# Substitutions in a nanobody against a Mesotoga nucleotidyl transferase domain

The surface this nanobody covers combines an exposed β-strand edge with neighboring helices, whose hydrophobic side chains lie among charged ones. It belongs to a polymerase nucleotidyl transferase domain-containing protein from Mesotoga. All structures and binding outcomes here come from computer models, and none is measured.

Target sequence: MADNDLNLLLDQIVQLASPIRVLLFGSRARGEGSVTSDYDLLVIVKDGEGRRSTAQMLYREIKGVKTPFDIIVATESDIADYADNPFMVFKSALKEGSIIWDGQ

Starting nanobody: QVQLQESGGGLVQAGGSLRLSCAASGSLFILQTMGWYRQAPGKQRELLASIDGFGDTDYADSVKDRFTISRDNAKNTVYLQINSLKPEDTAVYYCNSILKRYGGREDNYWGQGTQVTVSS

In silico complex, binder last:
């Protein structure tokens, strides 16, 4: 599937953050999005990476992506602890999202 | 890569119970939809129950009154409690994991199976 903006976004996320997984969620993952819909991404990183600092760095350093995007950064421990914190913002990403990149 | 290891099978009398366990390797167990299947000799493998990372379950009609699927995300383990066992429940029981990929693809991972034999 040739989505040049998504590929450009994903390539930069991988280079900058070295994630374990990236999930696409939201309307685009459900097949409901338009060409103007935002990309909604959950970027899962190793423990020890700062969530806020990683997100700030990604928003600062990603260039040339014309489509608006929203990034949530979570660590492996954030994901593992989810059952004890039902108010975490990444529930929809985990339940509805699809893996678009795997760092294996 | 997800690796799955079943345990808890064995020989049991009709009317008895067993609890099967399946340990999953790797991180991000919550993304895995877990399932239990069985295959008797000469039969097709059949889905018995599934559970997603948030605890939502689905059961085959043939077993919903006797079998219970559960998961412990802290232990990366899924369970199948099988009660009121009958000789026709004799089969190899398989653990399955599904990861959803972008583009509508699914990765499926299977364990080696554990034998359940129900004697009359």
């Amino acid at each position: 599937m040739a989505d040049n903006d998504l590929n450009l976004l994903l390539d930069q996320i991988v280079q900058l953050a070295s994630p374990i997984r990236v999930l696409l969620f939201g309307s685009r993952a459900r097949g409901e999005g338009s060409v103007t819909s935002d990309y909604d991404l959950l970027v899962i990183v190793k423990d020890g990476e700062g969530r806020r600092s990683t997100a700030q760095m990604l928003y600062r350093e990603i260039k040339g992506v014309k489509t608006p995007f929203d990034i949530i950064v979570a660590t492996e421990s954030d994901i593992a602890d989810y059952a004890d914190n039902p108010f975490m913002v990444f529930k929809s990403a985990l339940k509805e999202g699809s893996i678009i990149w795997d760092g294996q | 890569q997800v690796q799955l290891q079943e345990s808890g099978g064995g020989l049991v009398q009709a009317g008895g119970s067993l609890r099967l366990s399946c340990a999953a390797s790797g991180s991000l167990f919550i993304l895995q939809t877990m399932g239990w299947y069985r295959q008797a000799p000469g039969k097709q493998r059949e889905l018995l129950a599934s559970i997603d990372g948030f605890g939502d379950t689905d059961y085959a009609d043939s077993v919903k009154d006797r079998f219970t699927i559960s998961r412990d995300n802290a232990k990366n383990t899924v369970y199948l409690q099988i009660n009121s066992l009958k000789p026709e429940d004799t089969a190899v029981y398989y653990c399955n994991s599904i990861l959803k990929r972008y583009g509508g693809r699914e990765d499926n991972y299977w364990g080696q199976g554990t034998q359940v034999t129900v004697s009359s």

Numbering runs sequentially along each chain and follows no antibody scheme. Initially, the binder's CDR1 lies on hydrophobic residues including target Leu23, Ile44 and Leu94, CDR2 surrounds target Lys95, and CDR3 pairs its backbone with the strand at target Ile99. Every substitution is in the binder, and each mutant is built from, and compared with, the best design so far.

## Tyr102→Asn

Tyr102 in CDR3 packs against target Leu6, Leu24 and Ile100, and shares a backbone hydrogen bond with target Ile99. For the Asn mutant, we'd expect weaker binding than the starting design's. No reliable pose emerges. A small polar amide probably can't cover those hydrophobic side chains as a ring does.

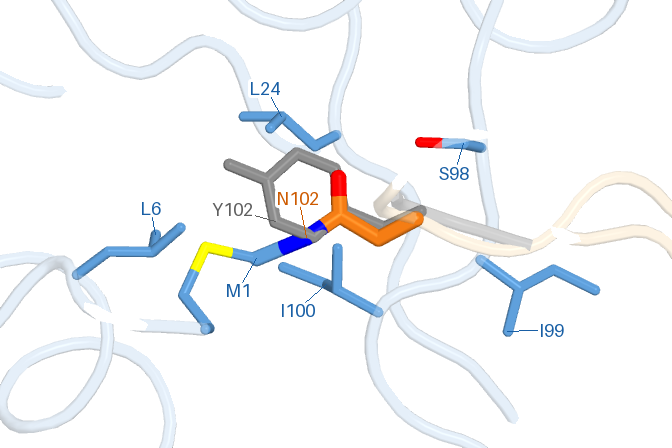
Tyr102→Asn near target Leu6, Leu24 and Ile100, with the old side chain gray, the new one orange and target residues blue. In every panel, a dashed line is a polar contact in that particular model; the text follows the consensus of the predictions, so the two can differ.

## Leu28→Val

Leu28 in CDR1 rests against target Arg21, Ile44 and Ile79. Changing it to Val likely disfavors complex formation by a wide margin. The model finds no convincing placement. Val is shorter and branches closer to the backbone, so in this setting it may not reach all three partners.

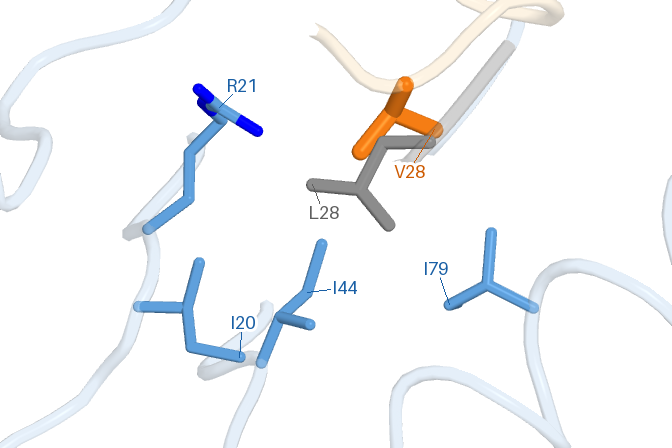
Leu28→Val beside target Arg21, Ile44 and Ile79.

## Ser27→Tyr

Ser27 in CDR1 only grazes target Ile20 and Glu76. When it comes to Tyr here, predicted binding gets worse. The pose becomes uncertain, and such faint original contacts explain little, though a bulky ring may crowd this edge of the interface.

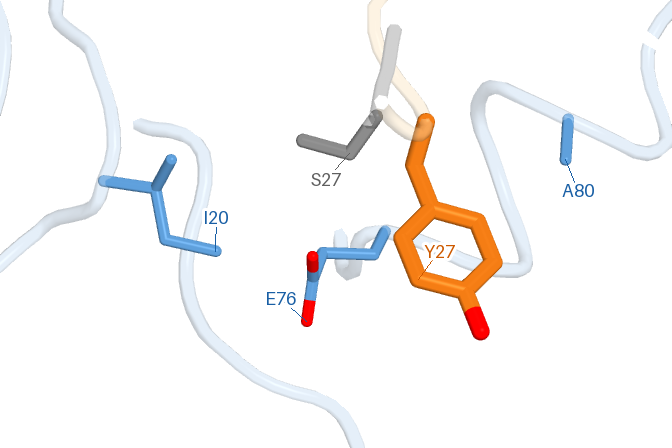
Ser27→Tyr near target Ile20, Glu76 and Ala80.

## Phe54→Leu

Phe54 in CDR2 sits against target Tyr82, Lys91, Leu94 and Lys95. Leu is predicted to yield a roughly equivalent binder. It keeps all four partners, although binder Leu31 loses target Leu94 and binder Lys100 loses its hydrogen bond to target Glu96. Lysines have long hydrocarbon stems, and covering them apparently needs no aromatic ring. Phe stays.

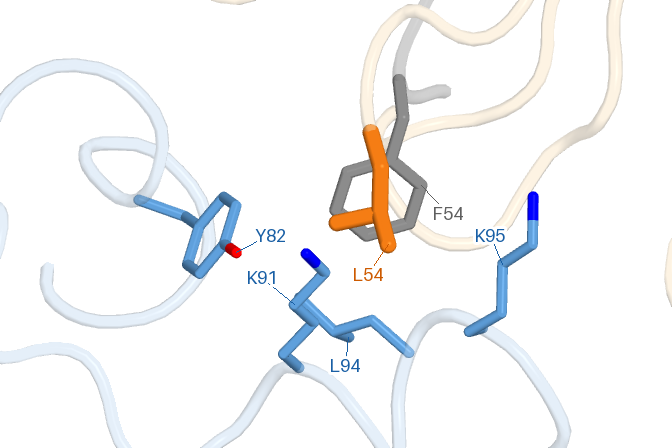
Phe54→Leu among target Tyr82, Lys91, Leu94 and Lys95.

## Ile30→Gly

Ile30 in CDR1 contacts target Tyr82 and Leu94. With Gly, we'd expect weaker binding than the best design so far offers. No dependable pose results. Removing the side chain presumably uncovers hydrophobic surface and makes the loop floppier.

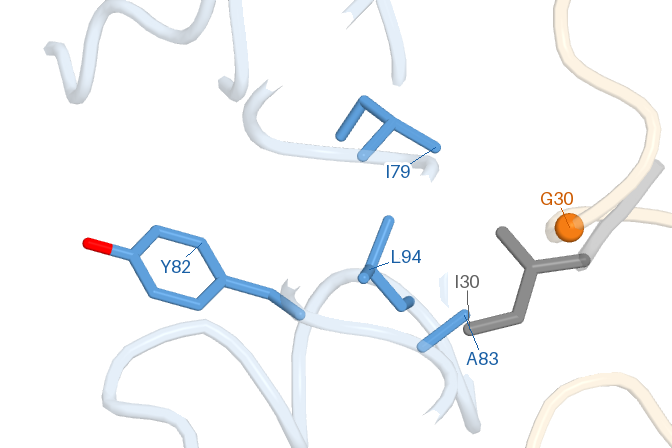
Ile30→Gly near target Tyr82 and Leu94.

## Leu28→Phe, Leu31→Ile, Lys100→Met and Tyr102→Phe

Leu28 and Tyr102 have the contacts described above. Leu31 in CDR1 touches target Leu23 and Leu94, while Lys100 in CDR3 hydrogen-bonds to the backbone of target Glu96 and Ile99. This combination likely disfavors complex formation strongly. The binder has no clear placement. Met lacks a side-chain hydrogen bond donor and Phe28 adds bulk, but no single substitution can be blamed.

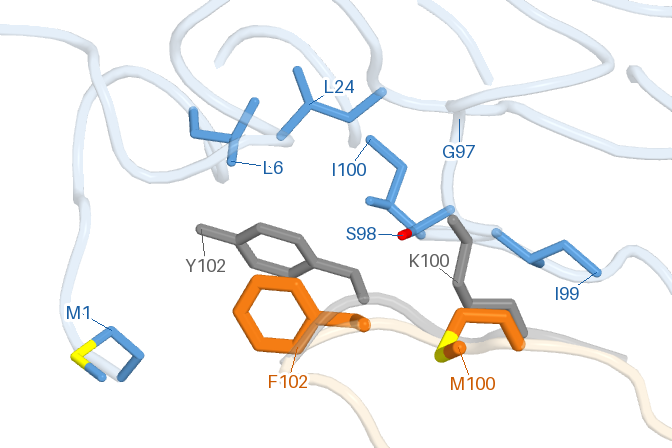
Tyr102→Phe and Lys100→Met, laid onto the earlier design's pose near target Leu24, Ile99 and Ile100.

## Leu31→Phe, Asp56→Asn, Lys100→Arg and Tyr102→Leu

Alongside the Leu31, Lys100 and Tyr102 contacts, this mutant involves Asp56 in CDR2, which forms a salt bridge with target Lys95. Predicted binding gets much worse. With no trustworthy pose, the cause stays open. Asn gives up a negative charge, Phe31 needs more room, and Leu102 offers less surface than a ring.

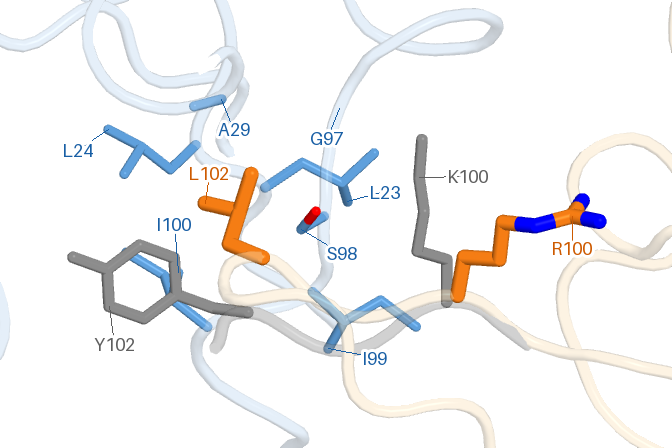
Tyr102→Leu and Lys100→Arg, laid onto the earlier design's pose near target Leu24, Gly97 and Ile99.

## Arg101→Tyr

Arg101 in CDR3 lies on target Ile99 and forms a salt bridge with target Asp102. Tyr is predicted to yield a tighter binder. It packs against both residues and hydrogen-bonds to the aspartate, while binder Lys100 loses its bond to target Glu96. An exposed salt bridge often gains little over hydration, so an uncharged side chain may suit this spot on Ile99 better. This mutant becomes the best design so far.

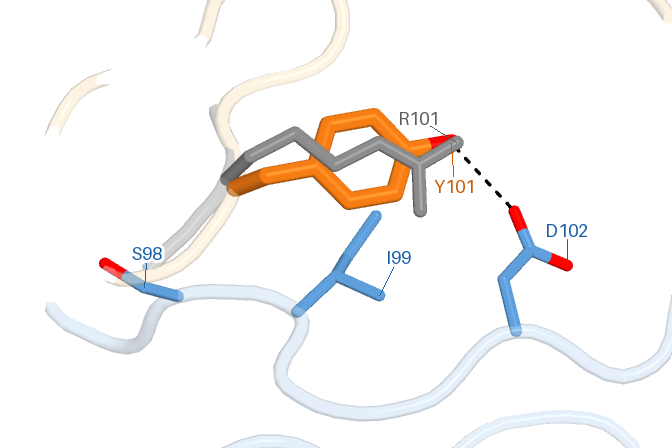
Arg101→Tyr beside target Ile99 and Asp102.

## Asp56→Ser, Tyr101→Leu and Tyr102→Arg

Asp56 pairs with target Lys95, Tyr101 contacts target Ile99 and Asp102, and Tyr102 covers target Leu6, Leu24 and Ile100. For this mutant, we'd expect far weaker binding. The model can't settle on a pose. Putting a charge on the hydrophobic patch and removing a salt bridge are both plausible costs, though they can't be separated.

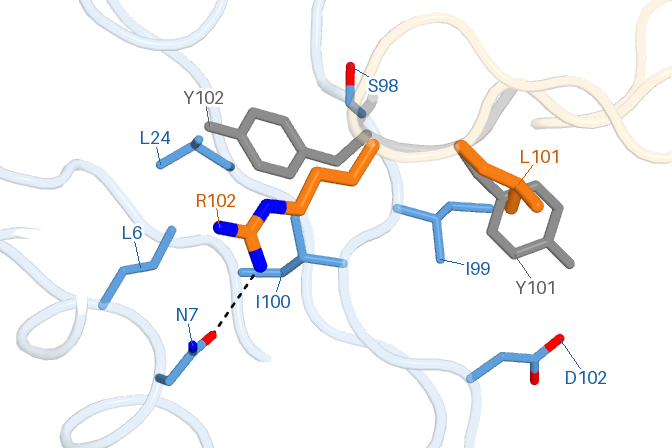
Tyr102→Arg and Tyr101→Leu near target Leu6, Leu24, Ile100 and Asp102.

## Leu31→Ile, Lys100→Arg and Asn108→Gln

Leu31 touches target Leu23 and Leu94, Lys100 now has only its backbone bond with target Ile99, and Asn108 in CDR3 makes no lasting contact. Together, the substitutions likely favor complex formation.

Ile31 keeps both partners and adds target Ile99. Arg100 retains the backbone pairing and hydrogen-bonds to the backbone of target Lys95 and Gly97, while Gln108 stays off the interface. Arginine's several donors suit exposed carbonyls at a helix end, so both polar and hydrophobic contacts may contribute. All three substitutions carry forward.

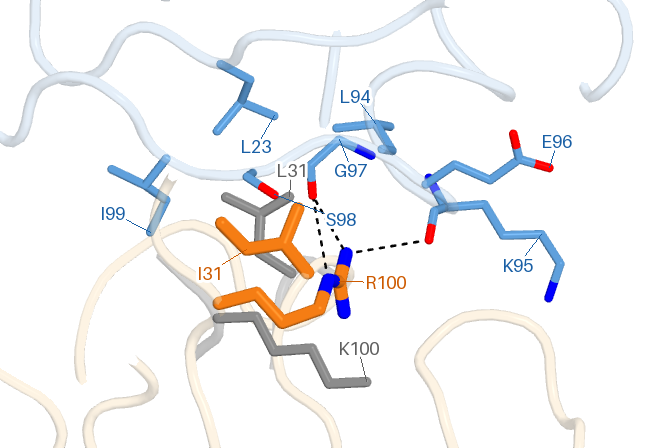
Lys100→Arg and Leu31→Ile near target Leu23, Lys95, Gly97 and Ile99.

## Tyr101→Val

Tyr101 lies on target Ile99 and hydrogen-bonds to target Asp102. With Val, predicted binding stays about where it was. Val merely brushes target Ser98 and Ile99, but binder Arg100 gains a bond to the backbone of target Leu94 and packs against target Glu96 and Ser98. These gains may offset the losses, and the bond to Asp102 looks dispensable. Tyr is retained.

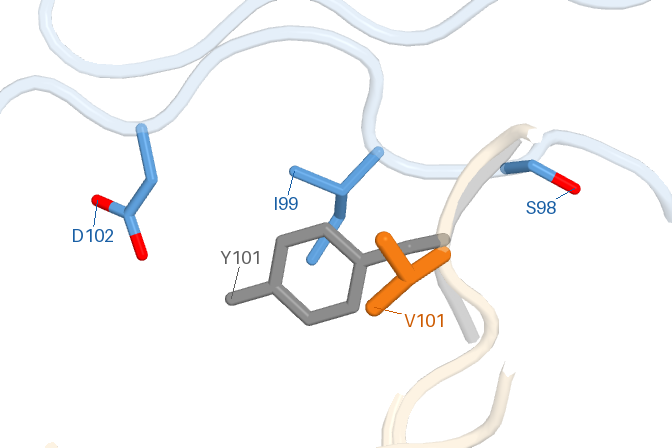
Tyr101→Val beside target Ser98, Ile99 and Asp102.

## Leu28→Phe, Ile31→Thr, Asp52→Met and Leu99→Ile

Leu28 and Ile31 supply much of CDR1's hydrophobic packing, Asp52 in CDR2 forms a salt bridge with target Lys95, and Leu99 in CDR3 touches target Ile99. This set is predicted to yield a much looser binder. No credible pose appears. Thr brings a hydroxyl to a greasy surface and Met removes a charge partner, but all three loops change at once.

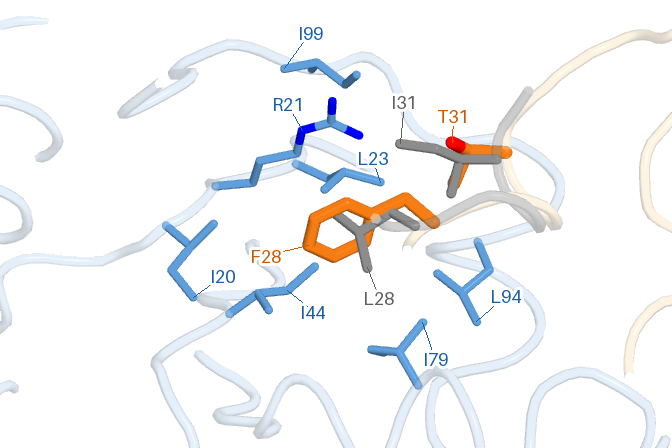
Leu28→Phe and Ile31→Thr near target Leu23, Ile44, Ile79 and Leu94.

## Ile31→Leu, Arg100→Lys and Tyr101→Arg

Ile31 contacts target Leu23, Leu94 and Ile99, Arg100 bonds to the backbone of target Lys95, Gly97 and Ile99, and Tyr101 meets target Ile99 and Asp102. With the starting residues restored, we'd expect far weaker binding than the best design so far offers.

Leu31 loses target Ile99, Lys100 keeps only the backbone pairing, and binder Ser27 loses a hydrogen bond it had acquired to target Arg21. Arg101's salt bridge returns but apparently can't compensate. Gln108 is still present, suggesting that the earlier gains come mainly from the other three positions as a group.

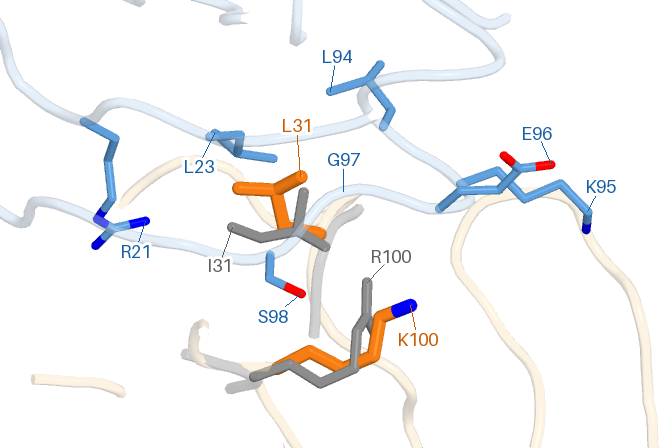
Arg100→Lys and Ile31→Leu near target Leu23, Leu94, Lys95 and Gly97.

## Leu28→Met, Phe54→Tyr and Tyr101→Phe

Leu28 meets target Arg21, Ile44 and Ile79, Phe54 meets target Tyr82, Lys91, Leu94 and Lys95, and Tyr101 meets target Ile99 and Asp102. These substitutions likely disfavor complex formation heavily. The placement is unreliable, and the contacts don't explain why. Since Val is tolerated at 101, the missing hydroxyl there seems a poor explanation alone.

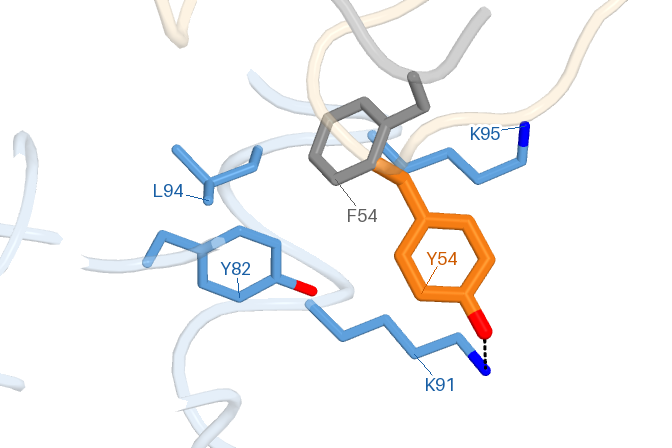
Phe54→Tyr among target Tyr82, Lys91, Leu94 and Lys95.

## Phe54→Trp, Tyr101→Glu and Tyr102→His

Phe54 covers the area around target Leu94, while Tyr101 and Tyr102 lie along the target strand from Ile99 to Asp102. Here, predicted binding gets much worse. No firm pose is found. Glu could repel target Asp102, His is rather polar for the hydrophobic patch, and Trp may be too large, but none is tested alone.

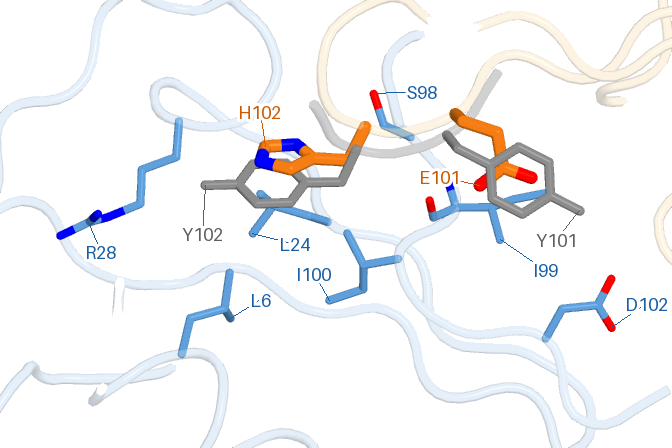
Tyr102→His and Tyr101→Glu near target Leu24, Ile100 and Asp102.

## Ile30→Val, Asp56→Asn, Leu99→Pro and Tyr102→Asn

Ile30 now touches target Leu94, Asp56 pairs with target Lys95, and Leu99 and Tyr102 flank CDR3's backbone pairing with target Ile99. The mutant is predicted to be a far looser binder. Its pose is unresolved. Asn102 is already unfavorable alone in the starting design, and proline could distort the stretch that pairs with the strand.

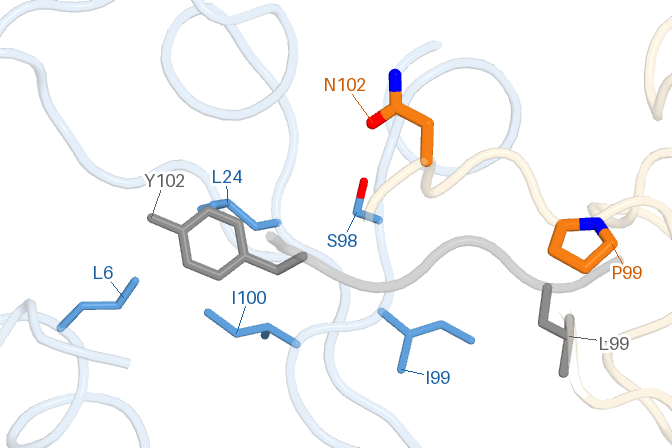
Tyr102→Asn and Leu99→Pro, laid onto the earlier design's pose near target Leu24, Ile99 and Ile100.

## Ile30→Leu

Ile30 rests on target Leu94. For its isomer Leu, we'd expect weaker binding. The new side chain contacts target Ile79 and Tyr82 instead, and binder Ile31 loses target Leu23. Moving the branch point seems to shift CDR1's packing, so shape probably matters here as well as hydrophobicity.

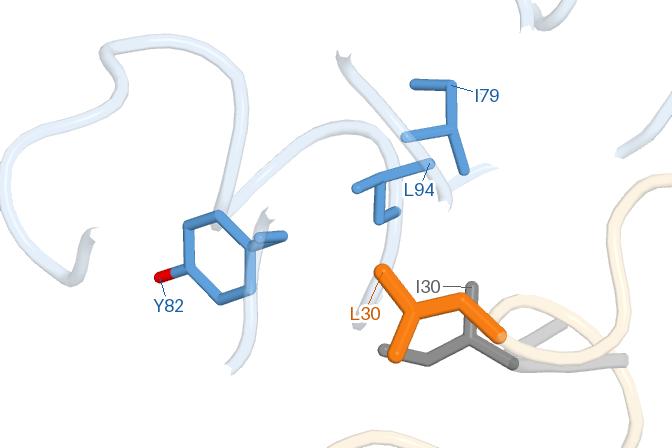
Ile30→Leu near target Ile79, Tyr82 and Leu94.

## Leu28→Val, Gln32→His, Tyr102→Phe and Gly103→Pro

Leu28 contacts target Arg21, Ile44 and Ile79, and Tyr102 covers target Leu6, Leu24 and Ile100. Gln32 in CDR1 and Gly103 in CDR3 have no persistent partners. This combination likely favors complex formation.

Val28 keeps only target Ile44. Phe102 gives up target Leu6 but retains the other two and the backbone pairing. Pro103 reaches target Met1, while His32 makes no stable contact. Elsewhere, binder Ile31 gains target Arg21, binder Ser27 now bonds to that arginine through backbone, and binder Phe54 loses target Tyr82.

Proline may stiffen CDR3, though no substitution can take individual credit. Val28 alone is predicted to be very costly in the starting design, so either its effect depends on context or the other changes outweigh it. All four are kept.

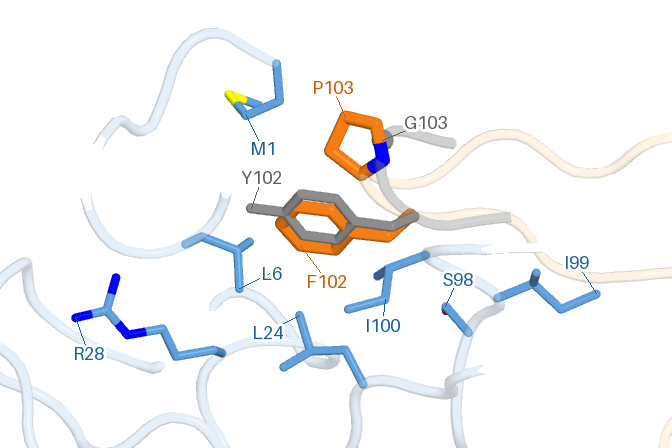
Tyr102→Phe and Gly103→Pro near target Met1, Leu24 and Ile100.

## The resulting design

That last mutant is the best overall. It is predicted to bind far better than the starting nanobody, with moderate confidence in the modeled interface.

Final nanobody: QVQLQESGGGLVQAGGSLRLSCAASGSVFIIHTMGWYRQAPGKQRELLASIDGFGDTDYADSVKDRFTISRDNAKNTVYLQINSLKPEDTAVYYCNSILRYFPGREDQYWGQGTQVTVSS

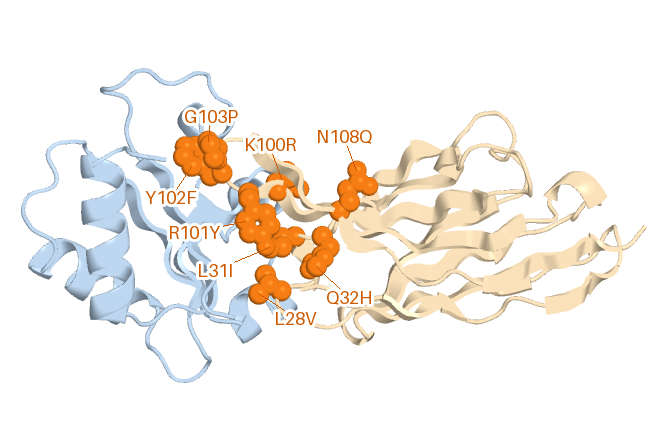
The whole final complex, with the target pale blue, the binder pale orange and side chains that differ from the start as orange spheres.

## What this target wants from a binder

Along the strand edge, the predictions favor a CDR3 that pairs its backbone with target Ile99 and lays Phe or Tyr at binder position 102 over target Leu24 and Ile100. The best design flanks this with Leu99 and Pro103, and uses Arg100 to reach the backbone of target Leu94, Lys95 and Gly97. Position 101 accepts uncharged Tyr or Val and needs no salt bridge.

In CDR1, they favor Ser over Tyr at 27 and Ile at 30 against target Leu94. Ile31, selected alongside Arg100, spans target Arg21, Leu23, Leu94 and Ile99. Position 28 covers target Ile44 with Leu, or with Val in the final combination. In CDR2, Phe or Leu suits position 54, with Asp52 and Asp56 pairing with target Lys95, although neither aspartate is tested alone.

The predictions argue against polar replacements at 102, Gly or Leu at 30, and shortening Leu28 on its own. Removing either aspartate or adding bulk at 28, 31 or 54 also looks risky, though that evidence comes only from combined substitutions.